Client: The target is copper resistance protein C from Pseudomonas syringae pv. tomato: HPKLVSSTPAEGSEGAAPAKIELHFSENLVTQFSGAKLVMTAMPGMEHSPMAVKAAVSGGGDPKTMVITPASPLTAGTYKVDWRAVSSDTHPITGSVTFKVK

The starting antibody Fv, with heavy and light chains each numbered sequentially, is: VH: EVQLVQSGAEVKKPGSSVKVSCKASGGIFSELDISWVRQAPGQGLEWMGGIFLSVDKNNYAQKFQGRVTITADESTSTAYMELSSLRSEDTAVYYCARSPPFKEILLDSWGQGTLVTVSS VL: NFMLTQPHSVSESPGKTVTISCTRSSGSITSEYVYWYQQRPGSAPTTVIYRNSNRASGVPDRFSGSIDSSSNSASLTISGLKTEDEADYYCQSLDLIFQWIVFGGGTKLTVL

The predicted pose of the binder on its target:
């Protein structure tokens, strides 16, 4: 089963708006059955219902890496990446990564 | 337990489009994987495509790429399948079906089916 | 882009045993799990077997699934046949290259 090994930004981190978000998995991904979406869950001072953030999802050249590229620079707030990973064992694993942009 | 209720039967002319709805109740809609499967009269099951709602990702069978569009509306818990450029051989019952979230790649709940008839 | 081939029809008497085959045309049957569905006339399919050999909830233990790598096939076996078993049966597997789900052609089971 694929596992999330690391991400940039890291889980629970706070920092500058990333140009891209990288998810690094323990196994090669089957890209057509794997994916992610990016949502914003809070603006500064105000939590809200998850709001979709337009982003492209691609492979990172490395078959264990998924790259999420926001369509526009991220504004300050709290973001969550929901991800789905499928490897050759065909068992889908899901999870999320949460980070803040200041 | 998830229940899937589909829109009613349709009669269409060649060259037109059809959009079939699939309303889910029970469970968490945004966690569902929804597939669309058709069955022509007296024929077998044929997977057309699906959507992984947790990540808003479509996957289409190559045969239907370019003619099928699968969408969803979270506010109404409804998935849609639209098939364009209809031909007589598209006459079939169209099913929506779901896979359990985060566990298994099987179609464990099915809608009742929607008959689409394409005739002149 | 492999195919799953099933016999078009099979028949057998009540109380007997029937086996429905599902043969994979290219690549190994063991590469991906096989699933089995039952479809009664006028109804949507229901799950019988998942992950090669596991019965879905509520499915009698007289239904069993198996894999035979030497013939590159999966099988659904129904023992103690009942008239209520009369239905169409479909195998299904996954195609990681071309499409998510591939169905076999289906088998009509007649219980005479």

Consultant: All structures and binding effects here are computed rather than measured.

Client: Is binding hurt by isoleucine in place of heavy Val55, serine in place of heavy Lys57 and glutamine in place of light Leu96?

Consultant: Yes, it is predicted to suffer badly. In the parent, the best design so far, Val55 rests against target Gly35 and Ala36, Lys57 hydrogen-bonds to the backbone of target Thr31 and Ser34, and Leu96 contacts target Val30 and Phe33. The variant cannot be placed reliably, so the cause stays uncertain.

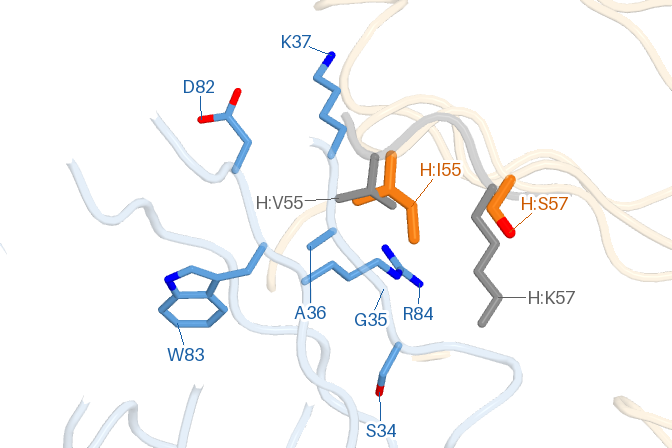
Heavy Ile55 and Ser57 (orange) replace Val55 and Lys57 (gray), with target Gly35, Ala36 and Arg84 (blue). Throughout, dashed lines are the polar contacts of just the one model drawn; only those that persist from model to model count as bonds in the text.

Client: Do serine in place of heavy Asp56, serine in place of light Arg51 and tyrosine in place of light Asp95 make a better binder?

Consultant: No, a far worse one is predicted, with no dependable pose. Arg51 and Asp95 only graze the target, so losing Asp56's salt bridge to target Lys37 may contribute.

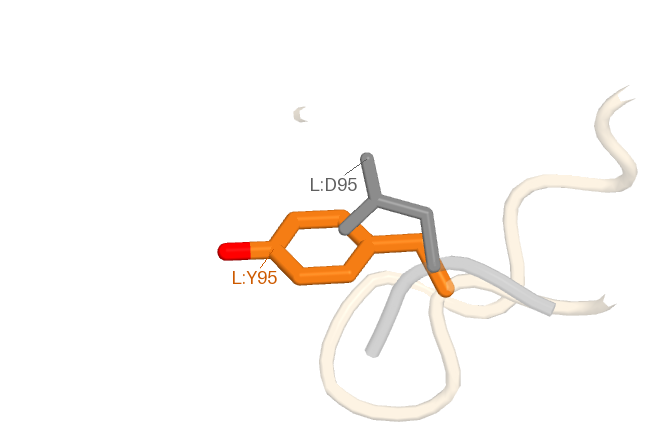
Tyrosine in place of light Asp95, with the parent overlaid on the new pose.

Client: Are isoleucine in place of heavy Phe52, aspartate in place of heavy Lys103 and valine in place of heavy Ile105 bad news?

Consultant: No, the predicted news is good, and this becomes the parent. Ile52 keeps the contacts with target Phe33 and Arg84. Asp103 hydrogen-bonds to target Thr90 and Val105 sits against it, where their predecessors hardly reach the target. The pose also shifts, so no single substitution earns the credit.

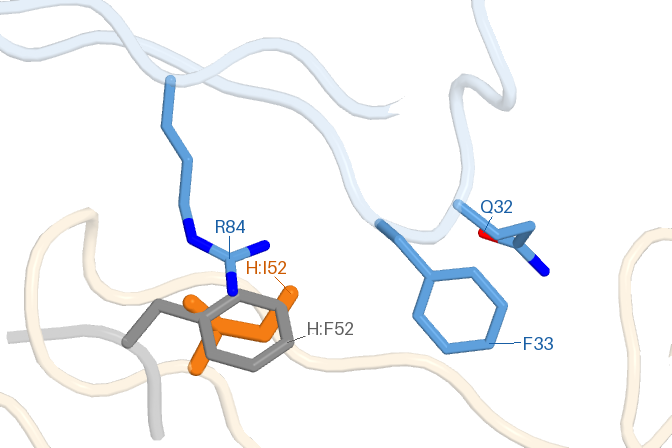
Isoleucine in place of heavy Phe52, with target Gln32, Phe33 and Arg84.

Client: I need at least the parent's binding. Do serine in place of heavy Lys57, leucine in place of heavy Asp103 and tyrosine in place of light Gln99 clear that bar?

Consultant: No, they are predicted to fall far short. All three original residues form hydrogen bonds, Gln99 with target Thr31 and Gln32. Losing those could be costly, but the new pose is too uncertain to tell.

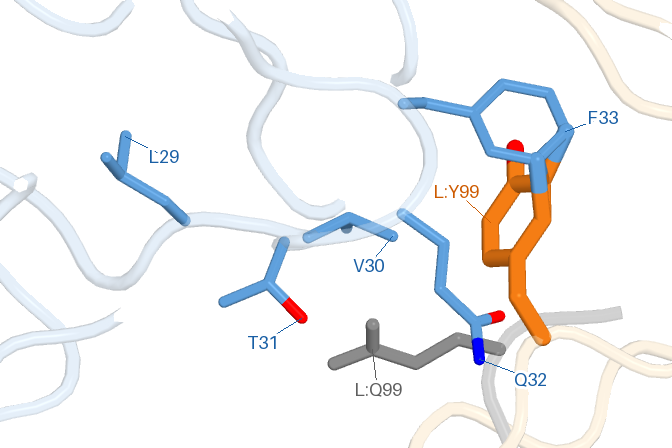
Tyrosine in place of light Gln99, with target Val30, Thr31 and Gln32.

Client: Characterise the outcome of aspartate in place of heavy Phe102 and threonine in place of light Glu32.

Consultant: Improved predicted binding, and both carry forward. Position 102 bonds to target His91 through its backbone, with or without the aromatic ring. Where Glu32 simply lies against target Ser88, Thr32 hydrogen-bonds to its backbone. That may help, although light Arg51 loses a bond to target Asp89.

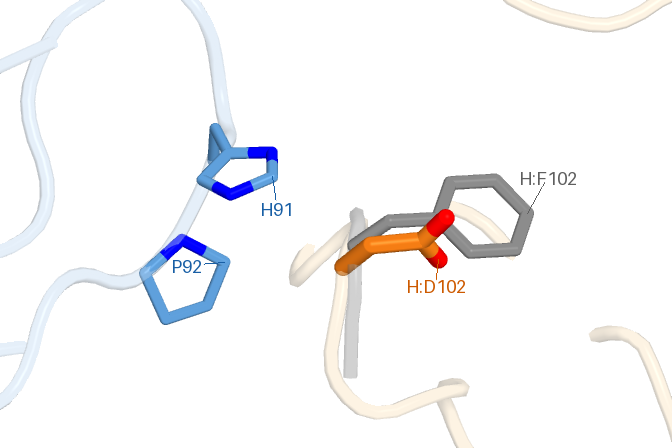
Aspartate in place of heavy Phe102, with target His91 and Pro92.

Client: Describe binding with glutamine in place of heavy Asp103 and leucine in place of heavy Val105.

Consultant: It is modelled as far weaker than the parent's. Both positions let go of target Thr90: Gln103 finds no lasting partner, and Leu105 meets target Phe33 instead. This suggests that gripping Thr90 is useful.

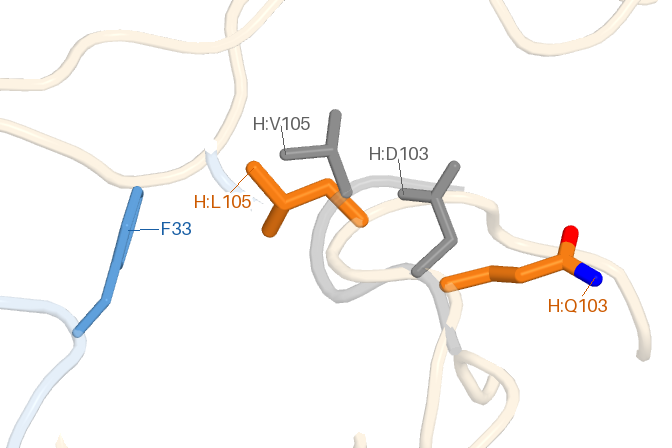
Heavy Gln103 and Leu105 replace Asp103 and Val105, with target Phe33 and the parent overlaid on the new pose.

Client: Is binding hurt by glutamine in place of heavy Asp56, histidine in place of light Tyr33... and would you first cover a separate trial, serine in place of heavy Asp102 with tyrosine in place of light Thr32?

Consultant: That serine and tyrosine pair is predicted to hurt. Ser102 keeps the backbone bond to target His91, while Tyr32 touches target Ser88 without threonine's hydrogen bond. A small hydroxyl side chain may fit better there, though neither substitution is isolated.

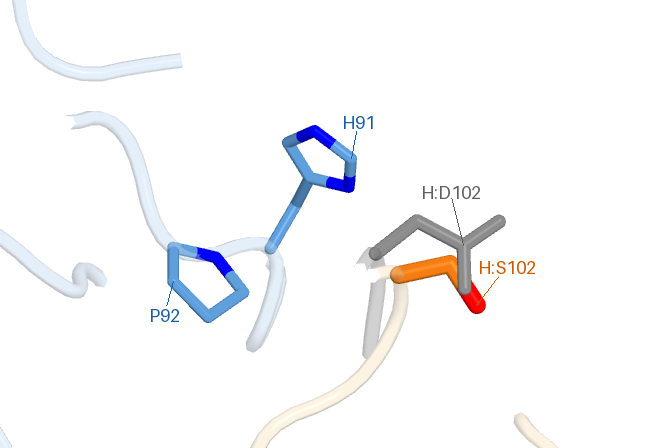
Serine in place of heavy Asp102, with target His91 and Pro92.

Client: Do glutamate in place of heavy Val55, glutamine in place of heavy Lys57 and glutamine in place of heavy Glu104 improve the binder?

Consultant: No, it is predicted to be much worse, and its pose is unresolved. Glu55 puts a charge where valine packs, Lys57's hydrogen bonds are at risk, and Gln104 cannot keep the salt bridge to target Arg84. Their effects cannot be separated.

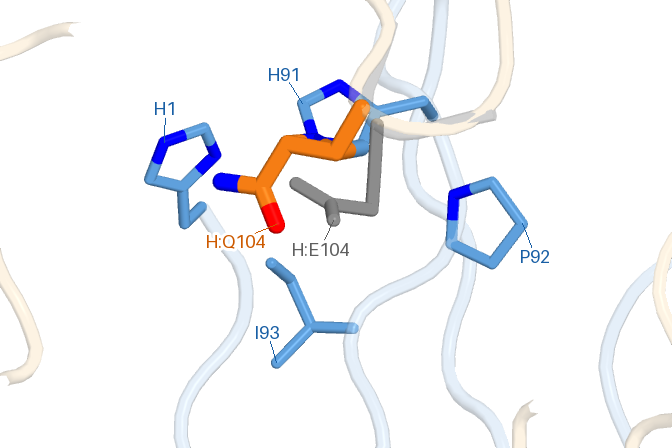
Glutamine in place of heavy Glu104, with target His91, Pro92 and Ile93 and the parent overlaid on the new pose.

Client: Are glutamine in place of heavy Asp56, histidine in place of light Tyr33 and glutamine in place of light Leu94 bad news?

Consultant: Yes, very bad for predicted binding. His33 still meets target Asp89, but Gln56 loses the salt bridge to target Lys37, and Gln94 only brushes target Val30 and Phe33. That hydrophobic patch probably prefers leucine to a polar amide.

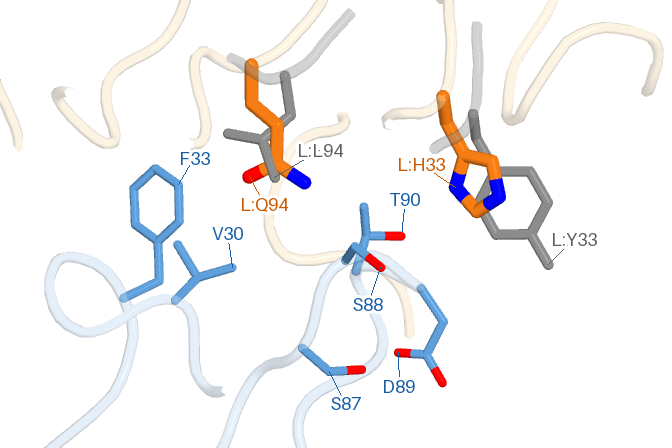
Light His33 and Gln94 replace Tyr33 and Leu94, with target Val30, Phe33 and Asp89.

Client: Does alanine in place of heavy Glu104 at least match the parent?

Consultant: Yes, it is predicted to surpass it, and becomes the parent. Alanine keeps the packing against target Val86 and Pro92 and the backbone bond to target Thr90, giving up target Phe33 and the Arg84 salt bridge. Perhaps burying the larger, charged glutamate costs more than that bridge repays.

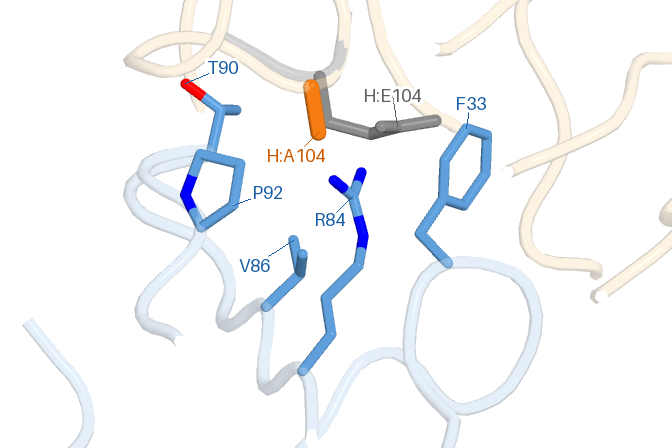
Alanine in place of heavy Glu104, with target Arg84, Val86, Thr90 and Pro92.

Client: Characterise the effect of glutamate in place of heavy Asn58.

Consultant: Essentially unchanged predicted binding, so the parent stays. Either residue merely skims target Gln32. Hydrogen bonds from heavy Asn59 and Asp103 disappear without evident cost.

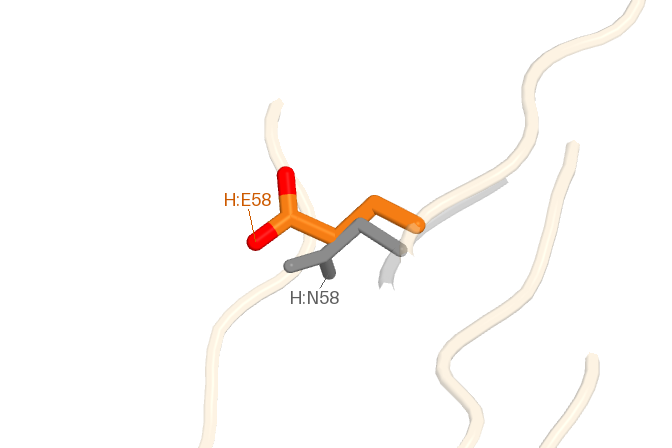
Glutamate in place of heavy Asn58.

Client: How does binding compare with serine in place of heavy Lys57, arginine in place of heavy Asn58 and isoleucine in place of light Gln99?

Consultant: It is expected to be weaker than the parent's. Ser57 loses the bonds to target Thr31 and Ser34, and Arg58 has no stable contact. Ile99 still packs but cannot hydrogen-bond through its side chain. Fewer bonds to this target loop plausibly explain the decline.

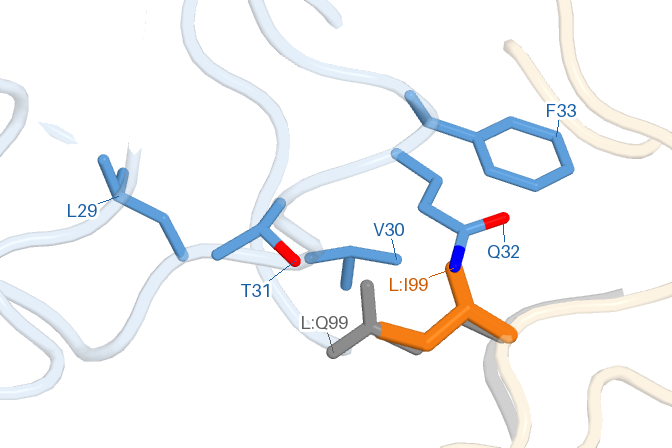
Isoleucine in place of light Gln99, with target Val30, Gln32 and Phe33.

Client: Do leucine in place of heavy Pro101 and methionine in place of heavy Val105 hurt?

Consultant: No, predicted binding stays about the same, and neither is kept. Position 101 remains marginal beside target Pro92. Met105 reaches target Phe33 while retaining Thr90, unlike the earlier leucine at 105.

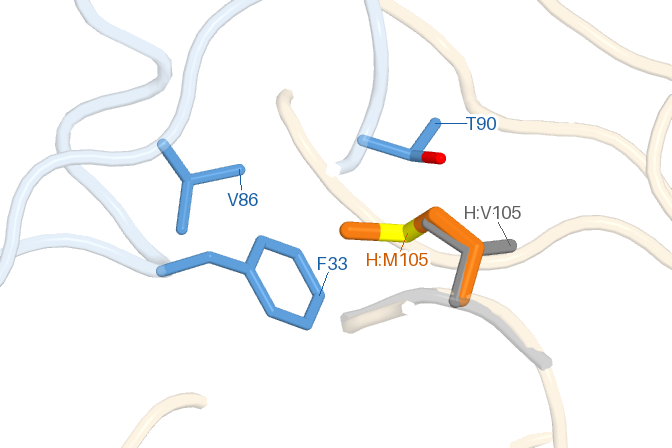
Methionine in place of heavy Val105, with target Phe33, Val86 and Thr90.

Client: Does glutamate in place of light Gln99 make a better binder?

Consultant: No, it is predicted to be much the same, so glutamine stays. The similarly shaped glutamate loses one bond to target Thr31 but preserves those to the backbone of target Thr31 and Gln32, which may matter more.

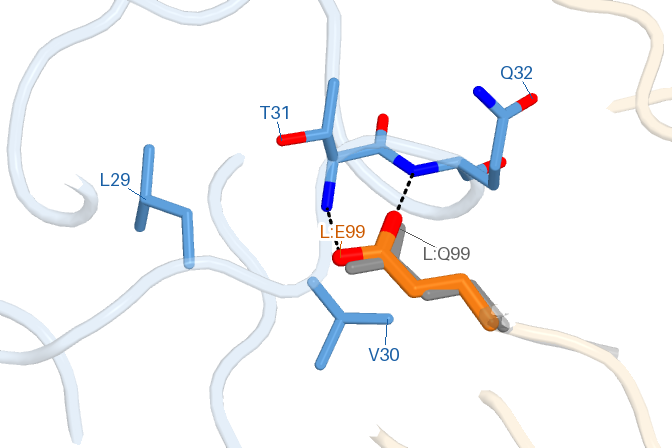
Glutamate in place of light Gln99, with target Val30, Thr31 and Gln32.

Client: Are isoleucine in place of heavy Val55, glycine in place of light Ser31 and asparagine in place of light Tyr33 bad news?

Consultant: Neither good nor bad in the predictions, so the parent stands. Ile55 keeps valine's contacts and adds target Ser34, while position 31 stays peripheral. Asn33 hydrogen-bonds to target Asp89 and Thr90, possibly offsetting the Thr90 bonds that heavy Asp103 and light Arg51 lose.

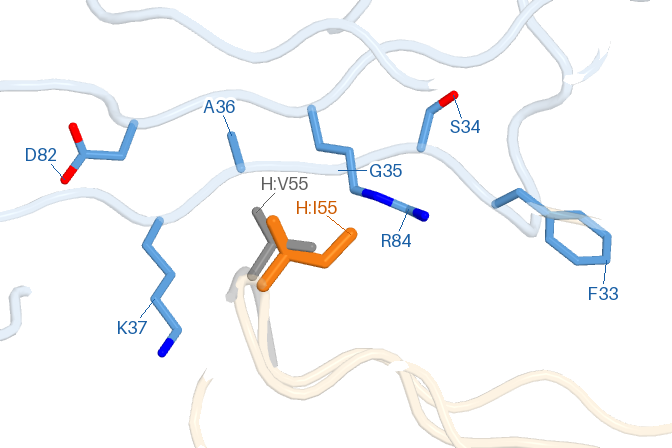
Isoleucine in place of heavy Val55, with target Ser34, Gly35, Ala36 and Arg84.

Client: Do alanine in place of heavy Asp102, leucine in place of heavy Ala104 and tryptophan in place of light Leu94 meet the parent's standard?

Consultant: No, predicted binding falls far short. Ala102 keeps its backbone bond, and Leu104 and Trp94 both add packing against target Thr90, so their contacts do not explain it. Their bulk may disturb other sites, as heavy Val55 loses target Arg84.

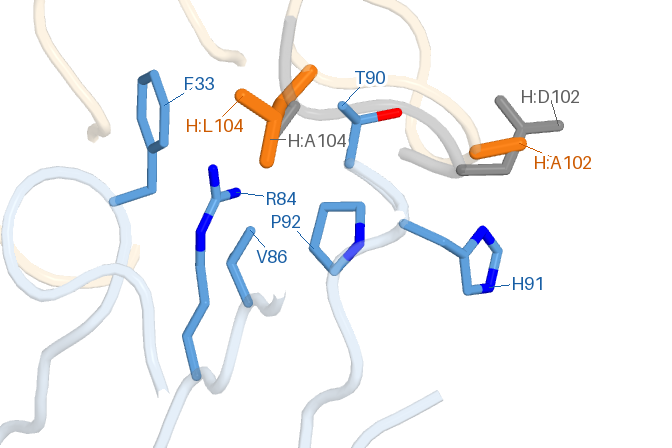
Heavy Ala102 and Leu104 replace Asp102 and Ala104, with target Phe33, Thr90, His91 and Pro92.

Client: Characterise tyrosine in place of light Gln99 on its own.

Consultant: Slightly impaired predicted binding. Tyrosine still lies against target Val30 and Gln32 but loses glutamine's hydrogen bonds. So mild a penalty suggests it is not solely responsible in the earlier trial with heavy Ser57 and Leu103.

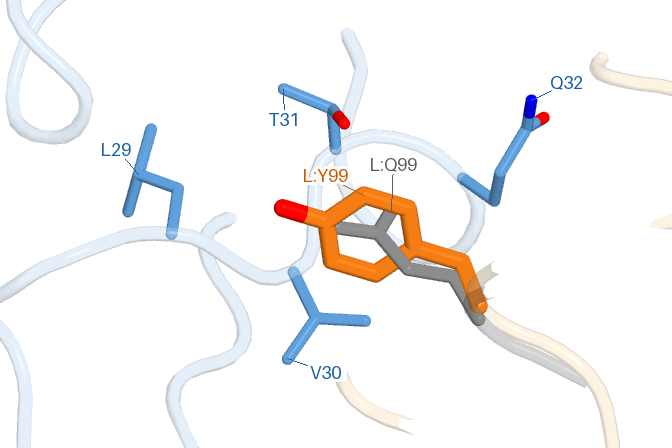
Tyrosine in place of light Gln99, with target Val30, Thr31 and Gln32.

Client: Which design is best overall?

Consultant: The one carrying heavy Ile52, Asp102, Asp103, Ala104 and Val105 with light Thr32, predicted to bind far better than the start: VH: EVQLVQSGAEVKKPGSSVKVSCKASGGIFSELDISWVRQAPGQGLEWMGGIILSVDKNNYAQKFQGRVTITADESTSTAYMELSSLRSEDTAVYYCARSPPDDAVLLDSWGQGTLVTVSS VL: NFMLTQPHSVSESPGKTVTISCTRSSGSITSTYVYWYQQRPGSAPTTVIYRNSNRASGVPDRFSGSIDSSSNSASLTISGLKTEDEADYYCQSLDLIFQWIVFGGGTKLTVL

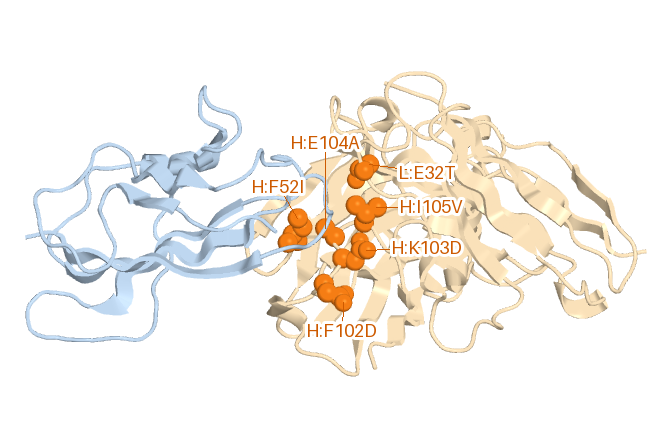
The final complex, with the target pale blue, the binder pale orange and side chains differing from the start as orange spheres.

Client: What does this target want from a binder?

Consultant: The predictions favor hydrogen bonds to two target loops. Heavy Lys57 and glutamine or glutamate at light 99 hold the backbone around target Thr31. Light Thr32, heavy Asp103 and the backbone of heavy 102 and 104 hold target Ser88, Thr90 and His91.

They also favor moderate aliphatic side chains at heavy 52, 55 and 105 and light 94, and small alanine at heavy 104. Acidic heavy Asp33 and Asp56 face target Arg84 and Lys37.

They disfavor replacing heavy Asp56 or Lys57, putting glutamine at light 94, and adding bulk at heavy 104 or light 32 and 94, although these warnings rest largely on combined substitutions.